Mutations in a minibinder designed against FliS

The target is the flagellar secretion chaperone FliS from a Bdellovibrionales bacterium. The site is a largely helical surface that combines nonpolar patches with polar and charged side chains. The binder is a 92-residue minibinder that meets it mainly through its fourth helix.

Target sequence: MNNKKPINAYRTTQANTASRGTLLLMMYEGAIRFIRLAIAANEQGKHDEKLEKIKRARAIVQELQRTLDYEKGGSLAFQLDRLYGFVNNRLMRGSIEKEPKVLEEAIEVLQTLLGGWREAVQNFEHSDKAVQKTNK

Starting binder sequence: MSDLLDELWNGMAADLIEFFRRNLDDPEEFEEFEEELEEILERRESMSGEEALEEIEELIEEFSDDFNFDEVAEARTIFAQYAIQIFVFIFL

Folding the sequences together gives this model.
């Protein structure tokens, strides 16, 4: 993973907050996409491609796990850590097993969490607490 | 409004109750889980959202102690999907 990606440090505070929410959603979507590609490769007997896509998905999940903020997240951060561990376990097993079931289980967890984050981000961006109406 | 927050708490409870109804073999154990969860929710307005989430998490761990890896992950997923939304609502 390359930590040298440009960070848009000159964005406004509001844009930075929206960018962080968007980046989080994109990470979930990316991990899910790579797992789906691994399942497709598995069905086609393309073992090397399957392993590459699993590695990409694992990198994203490990980054999600590594960046958890336990001080602010408390109980939720600990539960997310355990769920990311479950997903990593399923991805490791998926690299060995012929059946794609463990990969589908990884997707199911990530998809459900993504749904929760999508709702949370949407509600934050449209909440009266977060954004003043700007129609003049 | 606060109705959205109430919907989140009630949704979590409903999904957890359904999960444990299916996965606890002993009806008395399920009834105990249901009663304890409802008690936490009745008290939630007298405690912080963080305290309520912690109590629910501890309840889940207690009643899923002998569940397998997949079942524990399912319970955690139900908790986390709602806790994400409650957390953002409370703190952001």
């Amino acid at each position: 993973m390359n930590n040298k990606k440009p960070i848009n440090a000159y964005r406004t505070t509001q844009a930075n907050t929206a960018s962080r929410g968007t980046l989080l959603l994109m990470m979930y979507e990316g991990a899910i996409r790579f797992i789906r590609l691994a399942i497709a490769a598995n069905e086609q007997g393309k073992h090397d491609e399957k392993l590459e896509k699993i590695k990409r998905a694992r990198a994203i999940v490990q980054e999600l796990q590594r960046t958890l903020d336990y001080e602010k997240g408390g109980s939720l951060a600990f539960q997310l850590d355990r769920l990311y561990g479950f997903v990593n376990n399923r991805l490791m097993r998926g690299s060995i097993e012929k059946e794609p079931k463990v990969l589908e289980e990884a997707i199911e967890v990530l998809q459900t969490l993504l749904g929760g984050w999508r709702e949370a981000v949407q509600n934050f961006e449209h909440s009266d607490k977060a954004v003043q109406k700007t129609n003049k | 409004m606060s109705d959205l927050l109430d919907e989140l708490w009630n949704g979590m409870a409903a999904d957890l109750i359904e999960f444990f109804r299916r996965n606890l073999d002993d009806p008395e154990e399920f009834e105990e889980f249901e009663e304890e969860l409802e008690e936490i929710l009745e008290r939630r307005e007298s405690m912080s959202g963080e305290e309520a989430l912690e109590e629910i998490e501890e309840l889940i761990e207690e009643f899923s102690d002998d569940f397998n890896f997949d079942e524990v992950a399912e319970a955690r997923t139900i908790f986390a999907q709602y806790a994400i939304q409650i957390f953002v609502f409370i703190f952001l």

All structures and binding effects described here are computed estimates that await experimental testing. Each candidate is made from the running best, initially the starting binder, and is compared with it. Mutations are always in the binder.

Candidate 1. The mutation p.Phe69Tyr adds a hydroxyl to a helix 4 ring that lies against target Phe86, Asn89 and Arg90. The model suggests that it leaves affinity higher than before. Tyrosine keeps target Phe86 and Asn89 but loses Arg90. A hydroxyl may suit these partly polar surroundings, although the contacts do not explain the gain. This candidate becomes the running best.

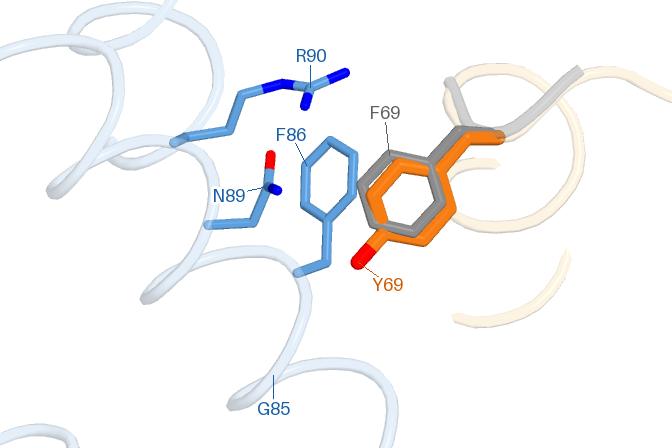
Binder p.Phe69Tyr beside target Phe86, Asn89 and Arg90, with the old side chain gray, the new one orange and target residues blue. In every panel, a dashed line is a polar contact in that particular model; the discussion ignores those that don't recur across predictions.

Candidate 2. The mutation p.Gln85Asp replaces a helix 4 glutamine that rests on target Gly116, Glu119 and Ala120. For the binder carrying it, predicted association is strongly disfavored relative to the running best. No reliable binding geometry emerges. Aspartate is shorter and would bring a negative charge near target Glu119, either of which could be responsible. Binder Gln85 is retained.

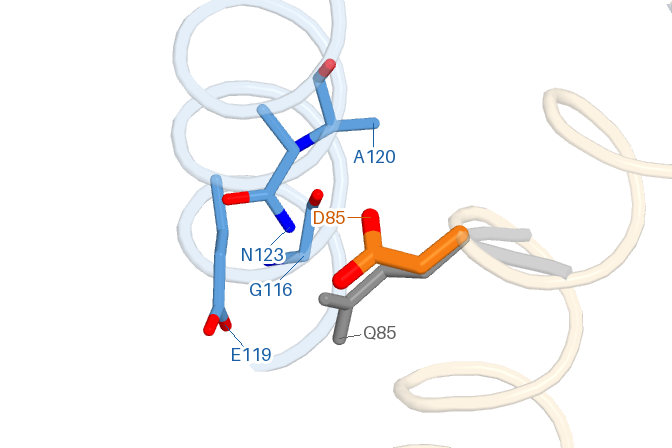
Binder p.Gln85Asp with target Gly116, Glu119, Ala120 and Asn123.

Candidate 3. The mutation p.Asp70Leu replaces a helix 4 aspartate that forms a salt bridge with target Arg90 and sits near the like charge of target Glu105. With this modification, predicted affinity rises. Leucine gives up the salt bridge and lies against target Phe86 and Glu105. Relief of repulsion, together with nonpolar contact at the aromatic ring, probably outweighs the lost ion pair. The mutation is carried forward.

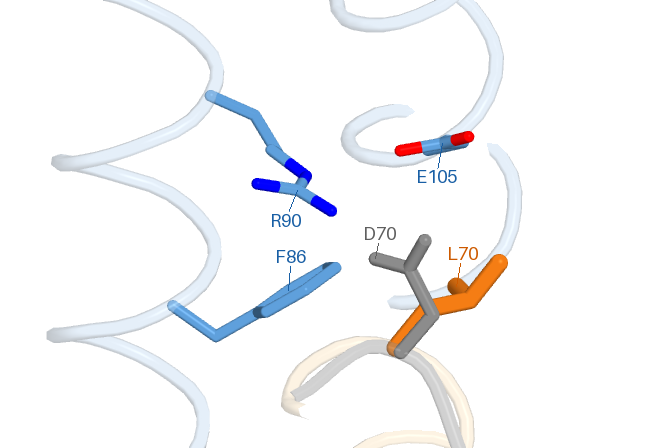
Binder p.Asp70Leu with target Phe86, Arg90 and Glu105.

Candidate 4. The mutations p.Arg76His, p.Ala80Ile and p.Gln81Tyr all fall in helix 4. Binder Arg76 hydrogen-bonds to target Gln79 and contacts target Leu83 and the like-charged Arg82. Binder Ala80 grazes target Leu76, Leu80, Leu83 and Leu113, while binder Gln81 meets target Thr112. The model suggests that the combination leaves affinity far lower than before.

Histidine keeps the hydrogen bond but loses target Leu83, isoleucine engages the target leucines and Gln79, and tyrosine adds target Gly115 and Gly116. Binder Ile84 loses target Leu76. The larger residue at binder position 80 may wedge the helices apart, but no single mutation can be blamed. None is kept.

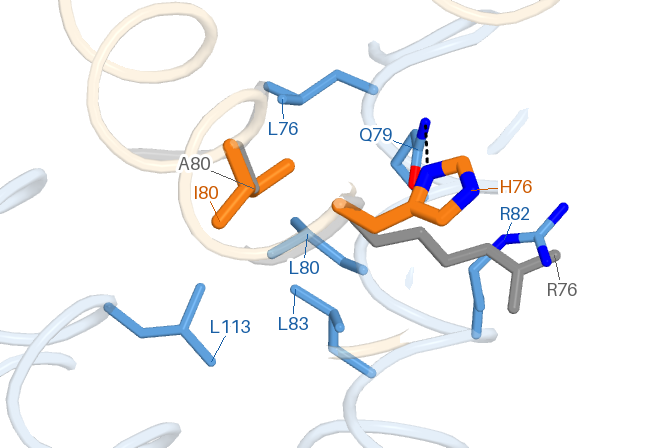
Binder p.Ala80Ile and p.Arg76His with target Leu76, Gln79, Leu80, Arg82, Leu83 and Leu113.

Candidate 5. The mutations p.Ala73Met and p.Val88Leu in helix 4 accompany p.Leu92His at the C terminus. The original residues touch target Phe86, Ala120 and Phe124, respectively. For this binder, predicted association is disfavored relative to the running best. Methionine adds target Leu83 and leucine keeps target Ala120, but histidine finds no lasting partner and binder Tyr69 loses target Asn89. The lost nonpolar contact with target Phe124 is one possible cause. The set is discarded.

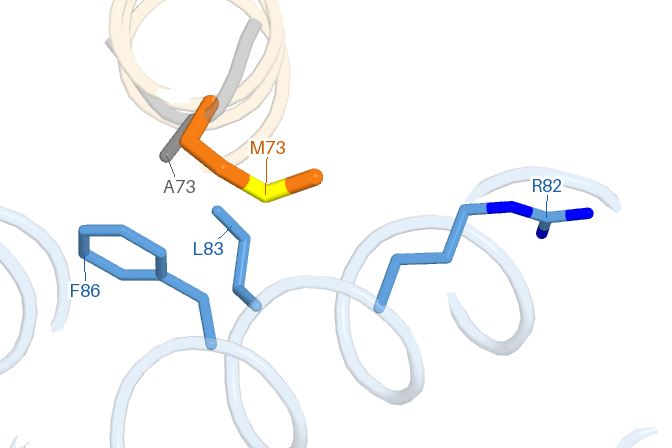
Binder p.Ala73Met with target Arg82, Leu83 and Phe86.

Candidate 6. The mutation p.Leu70Ala shortens the side chain touching target Phe86 and Glu105. Predicted affinity holds steady. Alanine retains only target Phe86, suggesting that the earlier gain owes more to removing aspartate than to the bulk of leucine. Binder Leu70 stays.

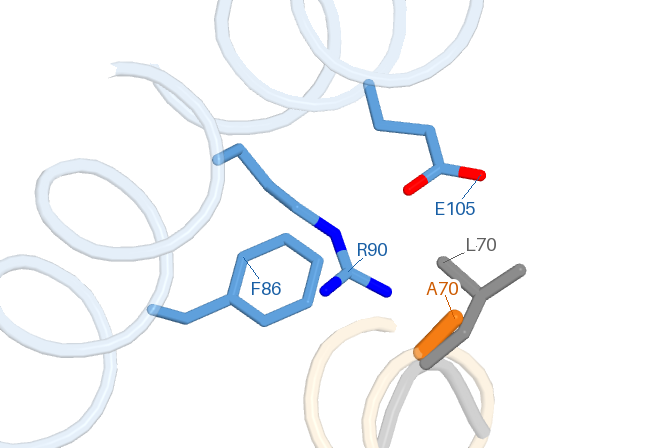
Binder p.Leu70Ala with target Phe86, Arg90 and Glu105.

Candidate 7. The mutation p.Glu61Lys reverses the charge of a helix 3 residue that hydrogen-bonds to target Gln79 in the running best. The model suggests that it leaves affinity about where it was. Lysine makes no persistent target contact, so the bond appears dispensable, perhaps because target Gln79 has other partners. The mutation is not adopted.

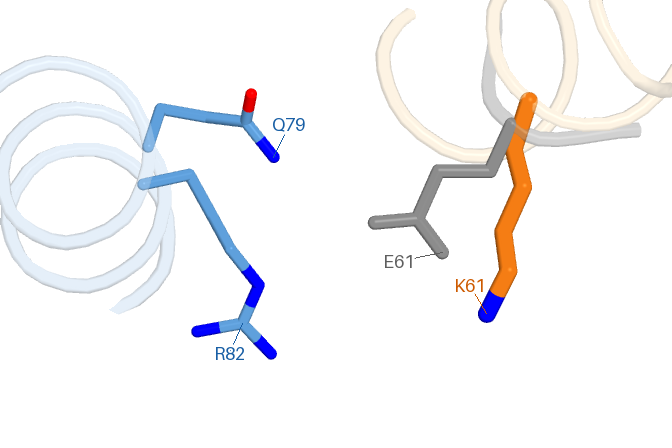
Binder p.Glu61Lys with target Gln79 and Arg82.

Candidate 8. The mutations p.Gln81Phe, p.Phe87Val and p.Leu92Met alter helix 4 and the C terminus. Binder Gln81 touches target Thr112, binder Phe87 covers target Lys72, Gly73 and Leu76, and binder Leu92 meets target Phe124. For the binder carrying all three, predicted association is favored over the running best.

Phenylalanine spans target Thr112, Gly115 and Gly116, valine keeps only target Leu76, and methionine preserves contact with target Phe124. Binder Glu50 gains hydrogen bonds to the side chain and backbone of target Ser75, and binder Ile84 reaches target Leu113. Glycines leave a flat helical surface that plausibly suits a ring, while the smaller valine may let the binder settle closer. The individual contributions are unresolved, and all three mutations are carried forward.

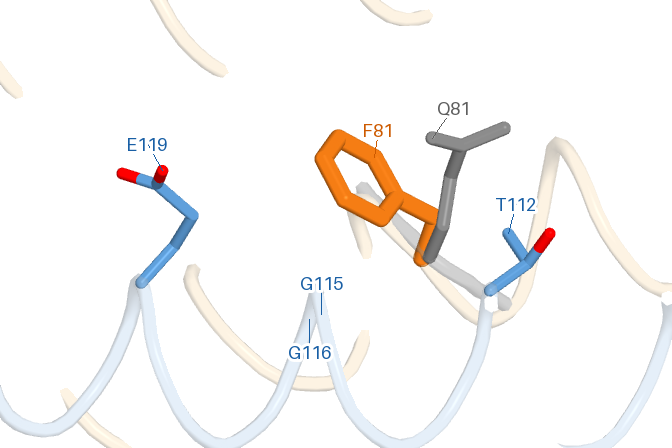
Binder p.Gln81Phe with target Thr112, Gly115, Gly116 and Glu119.

Candidate 9. The mutation p.Ala83Gly removes a helix 4 methyl group that rests on target Leu76. Predicted affinity is essentially unchanged. Glycine makes only glancing contact there, and binder Glu57 loses target Ser75. The methyl probably matters little because other binder residues also cover that leucine. The running best stands.

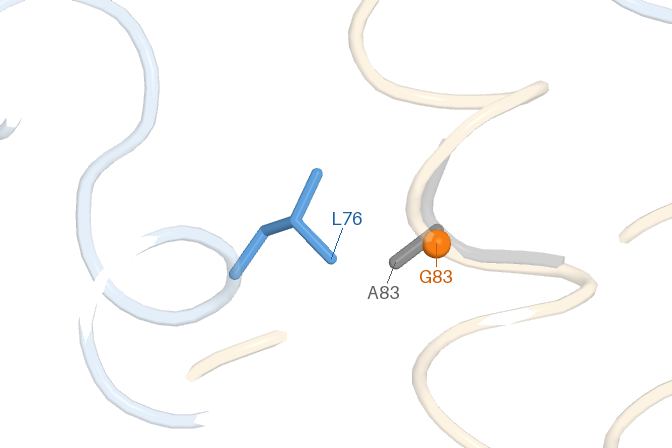
Binder p.Ala83Gly with target Leu76.

Candidate 10. The mutation p.Phe79Tyr modifies a helix 4 ring lying against target Gln79. The model suggests that it leaves affinity at about the same level. Tyrosine preserves the contact, while binder Glu57 again loses target Ser75. The hydroxyl gains no hydrogen bond to the target, which may explain the lack of benefit. Binder Phe79 remains.

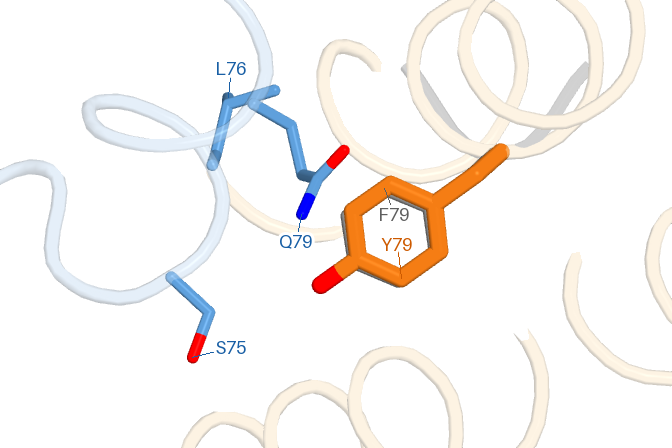
Binder p.Phe79Tyr with target Ser75, Leu76 and Gln79.

Candidate 11. The mutations p.Ala73Leu, p.Ala80Val and p.Phe81Leu change helix 4 residues facing target Phe86, the target's leucine cluster and its Thr112–Gly116 surface, respectively. For this binder, predicted association is strongly disfavored relative to the running best. The model cannot place it with confidence. Crowding at the former alanines and loss of the flat ring are both plausible causes. All three are dropped.

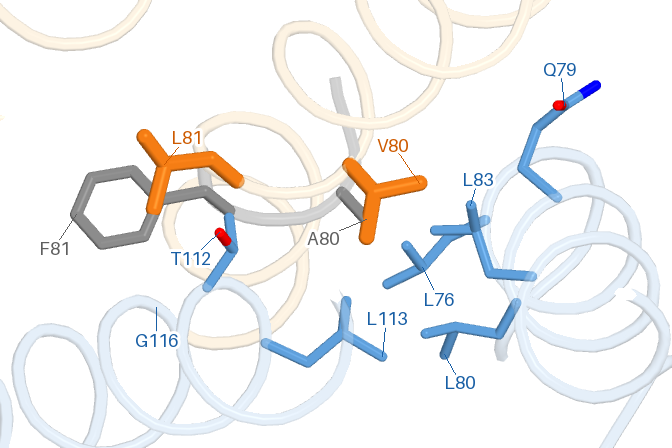
Binder p.Ala80Val and p.Phe81Leu with target Leu76, Leu80, Leu83, Thr112, Leu113 and Gly116.

Candidate 12. The mutations p.Leu70Val, p.Ala80Phe and p.Phe81Tyr are combined in helix 4. Binder Leu70 touches target Phe86 and Glu105, binder Ala80 skims the leucine cluster, and binder Phe81 covers target Thr112, Gly115 and Gly116. With these modifications, predicted affinity falls sharply.

Valine and tyrosine keep their predecessors' partners, phenylalanine engages target Leu76, Leu80, Leu113 and Trp117, and binder Val88 gains target Phe124. However, binder Glu50 and Glu57 both lose target Ser75. As in candidates 4 and 11, bulk at binder position 80 may displace the binder, though that change is never isolated. The set is not kept.

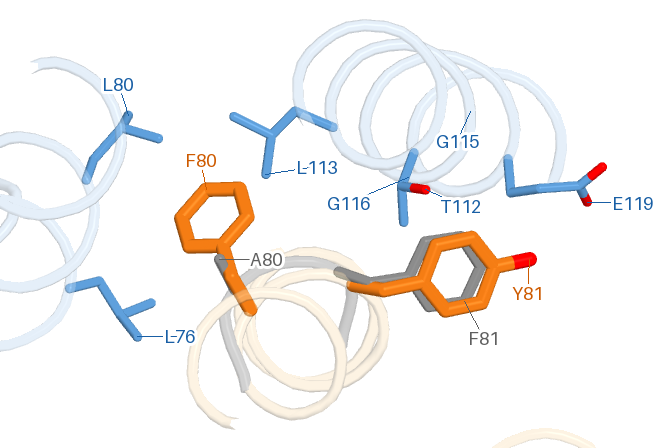
Binder p.Phe81Tyr and p.Ala80Phe with target Leu76, Leu80, Thr112, Leu113, Gly115 and Gly116.

Candidate 13. The mutation p.Glu57Gln in helix 3 accompanies p.Gln85Phe and p.Val88Ser in helix 4. Binder Glu57 touches target Ser75 and hydrogen-bonds to target Gln79. Binder Gln85 meets target Gly116, Glu119 and Ala120, the last shared with binder Val88. The model suggests that the set leaves affinity far lower than before, and it yields no dependable complex. A rigid ring may fit poorly in place of glutamine, or serine may weaken the nonpolar contact with target Ala120. The running best is unchanged.

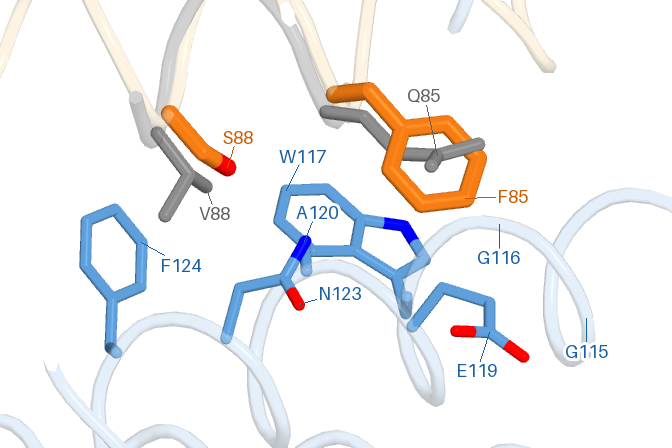
Binder p.Gln85Phe and p.Val88Ser with target Gly116, Glu119, Ala120 and Phe124.

Candidate 14. The mutation p.Phe89Ala removes a helix 4 ring that has no consistent target contact. Predicted association is on par with the running best. Alanine also stays clear of the target, and although binder Ile84 loses target Leu113, position 89 appears to contribute little. The mutation is not retained.

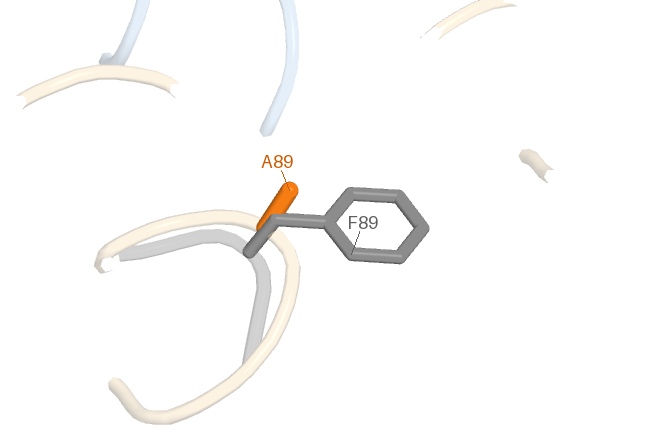
Binder p.Phe89Ala, with no target residue near enough to be drawn.

Candidate 15. The mutation p.Ile84Arg replaces a helix 4 residue nestled among target Leu76, Leu113, Gly116 and Trp117. Through this single change, predicted affinity drops steeply. No trustworthy bound arrangement is found, probably because this nonpolar pocket accommodates neither the length nor the charge of arginine. Binder Ile84 stays.

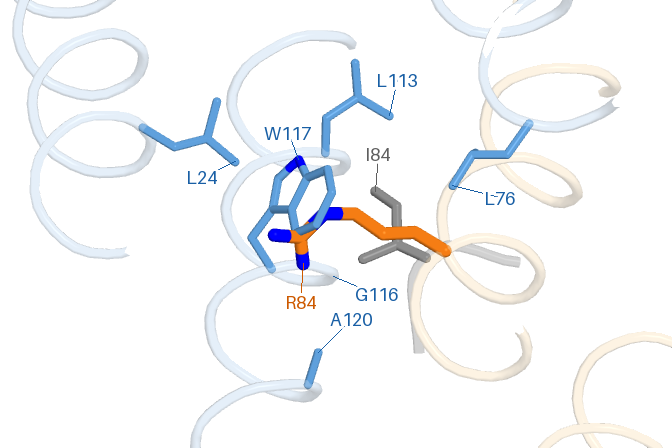
Binder p.Ile84Arg, overlaid on the earlier design's pose, with target Leu76, Leu113, Gly116 and Trp117.

Candidate 16. The mutations are p.Met1Leu at the N terminus, p.Glu61Ser in helix 3 and p.Thr77Trp in helix 4. Binder Met1 and Glu61 only brush target Ser127 and Gln79, respectively, whereas binder Thr77 sits against target Thr112. The model suggests that the combination leaves affinity much lower than before, with the binder's placement uncertain. Crowding by tryptophan is the likeliest explanation because the other positions are peripheral, but it is not tested alone. None is adopted.

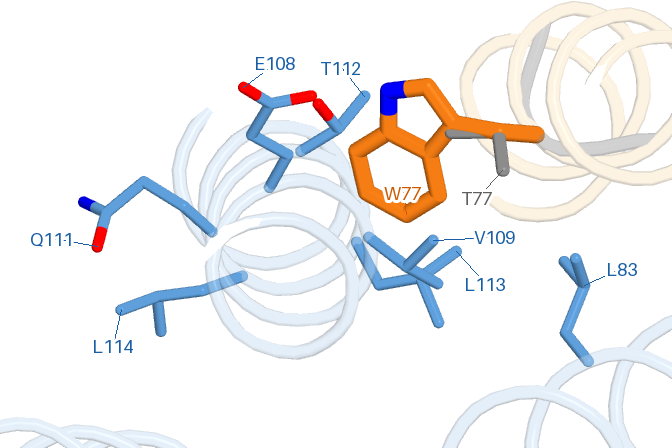
Binder p.Thr77Trp, overlaid on the earlier design's pose, with target Leu83, Val109, Thr112 and Leu113.

Candidate 17. The mutation p.Glu57Asn shortens and neutralizes the helix 3 residue that touches target Ser75 and hydrogen-bonds to target Gln79. For the binder carrying it, predicted association is on par with the running best. Asparagine keeps that bond and forms another to the backbone of target Ser75, suggesting that hydrogen bonding matters more here than charge. Binder Glu57 is retained.

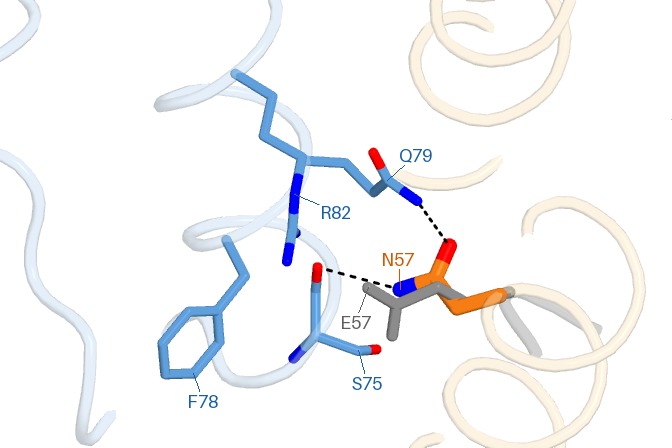
Binder p.Glu57Asn with target Ser75, Phe78, Gln79 and Arg82.

The best design overall is candidate 8, carrying p.Phe69Tyr, p.Asp70Leu, p.Gln81Phe, p.Phe87Val and p.Leu92Met. Its predicted affinity is far higher than that of the starting binder. In its confidently modelled interface, binder Tyr69 also hydrogen-bonds to the backbone of target Phe86.

Final binder sequence: MSDLLDELWNGMAADLIEFFRRNLDDPEEFEEFEEELEEILERRESMSGEEALEEIEELIEEFSDDFNYLEVAEARTIFAFYAIQIVVFIFM

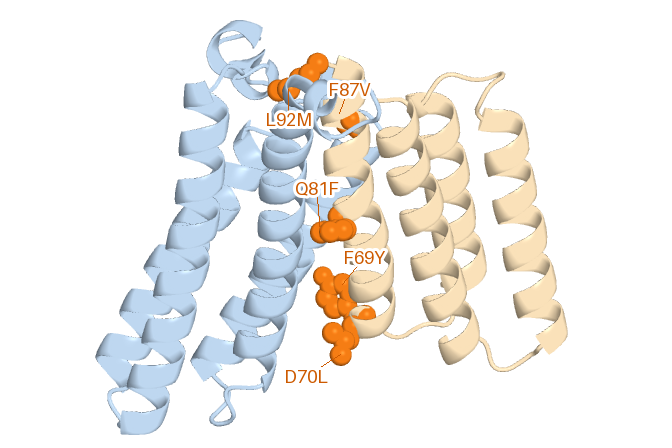
The whole final complex, with the target pale blue, the binder pale orange and side chains that differ from the start shown as orange spheres.

Against this target, the predictions favor a closely fitting, largely nonpolar helix 4. Binder position 84 calls for a hydrophobic residue such as isoleucine among target Leu76, Leu113 and Trp117, and position 85 for glutamine beside target Glu119. Near target Phe86, tyrosine is preferred at binder position 69 and an uncharged residue, leucine or alanine, at 70. Binder Phe81 over the target glycines, Val87 at target Leu76 and Met92 at target Phe124 are favored as a group. Polar binder residues at 50, 57 and 76 supply hydrogen bonds to target Ser75 and Gln79, while positions 61, 79, 83 and 89 tolerate the single substitutions tried.

The predictions argue most clearly against arginine at binder position 84 and aspartate at 85 or 70. They also discourage enlarging binder Ala80 and, more tentatively, Ala73 or Thr77, although that evidence comes only from combined mutations.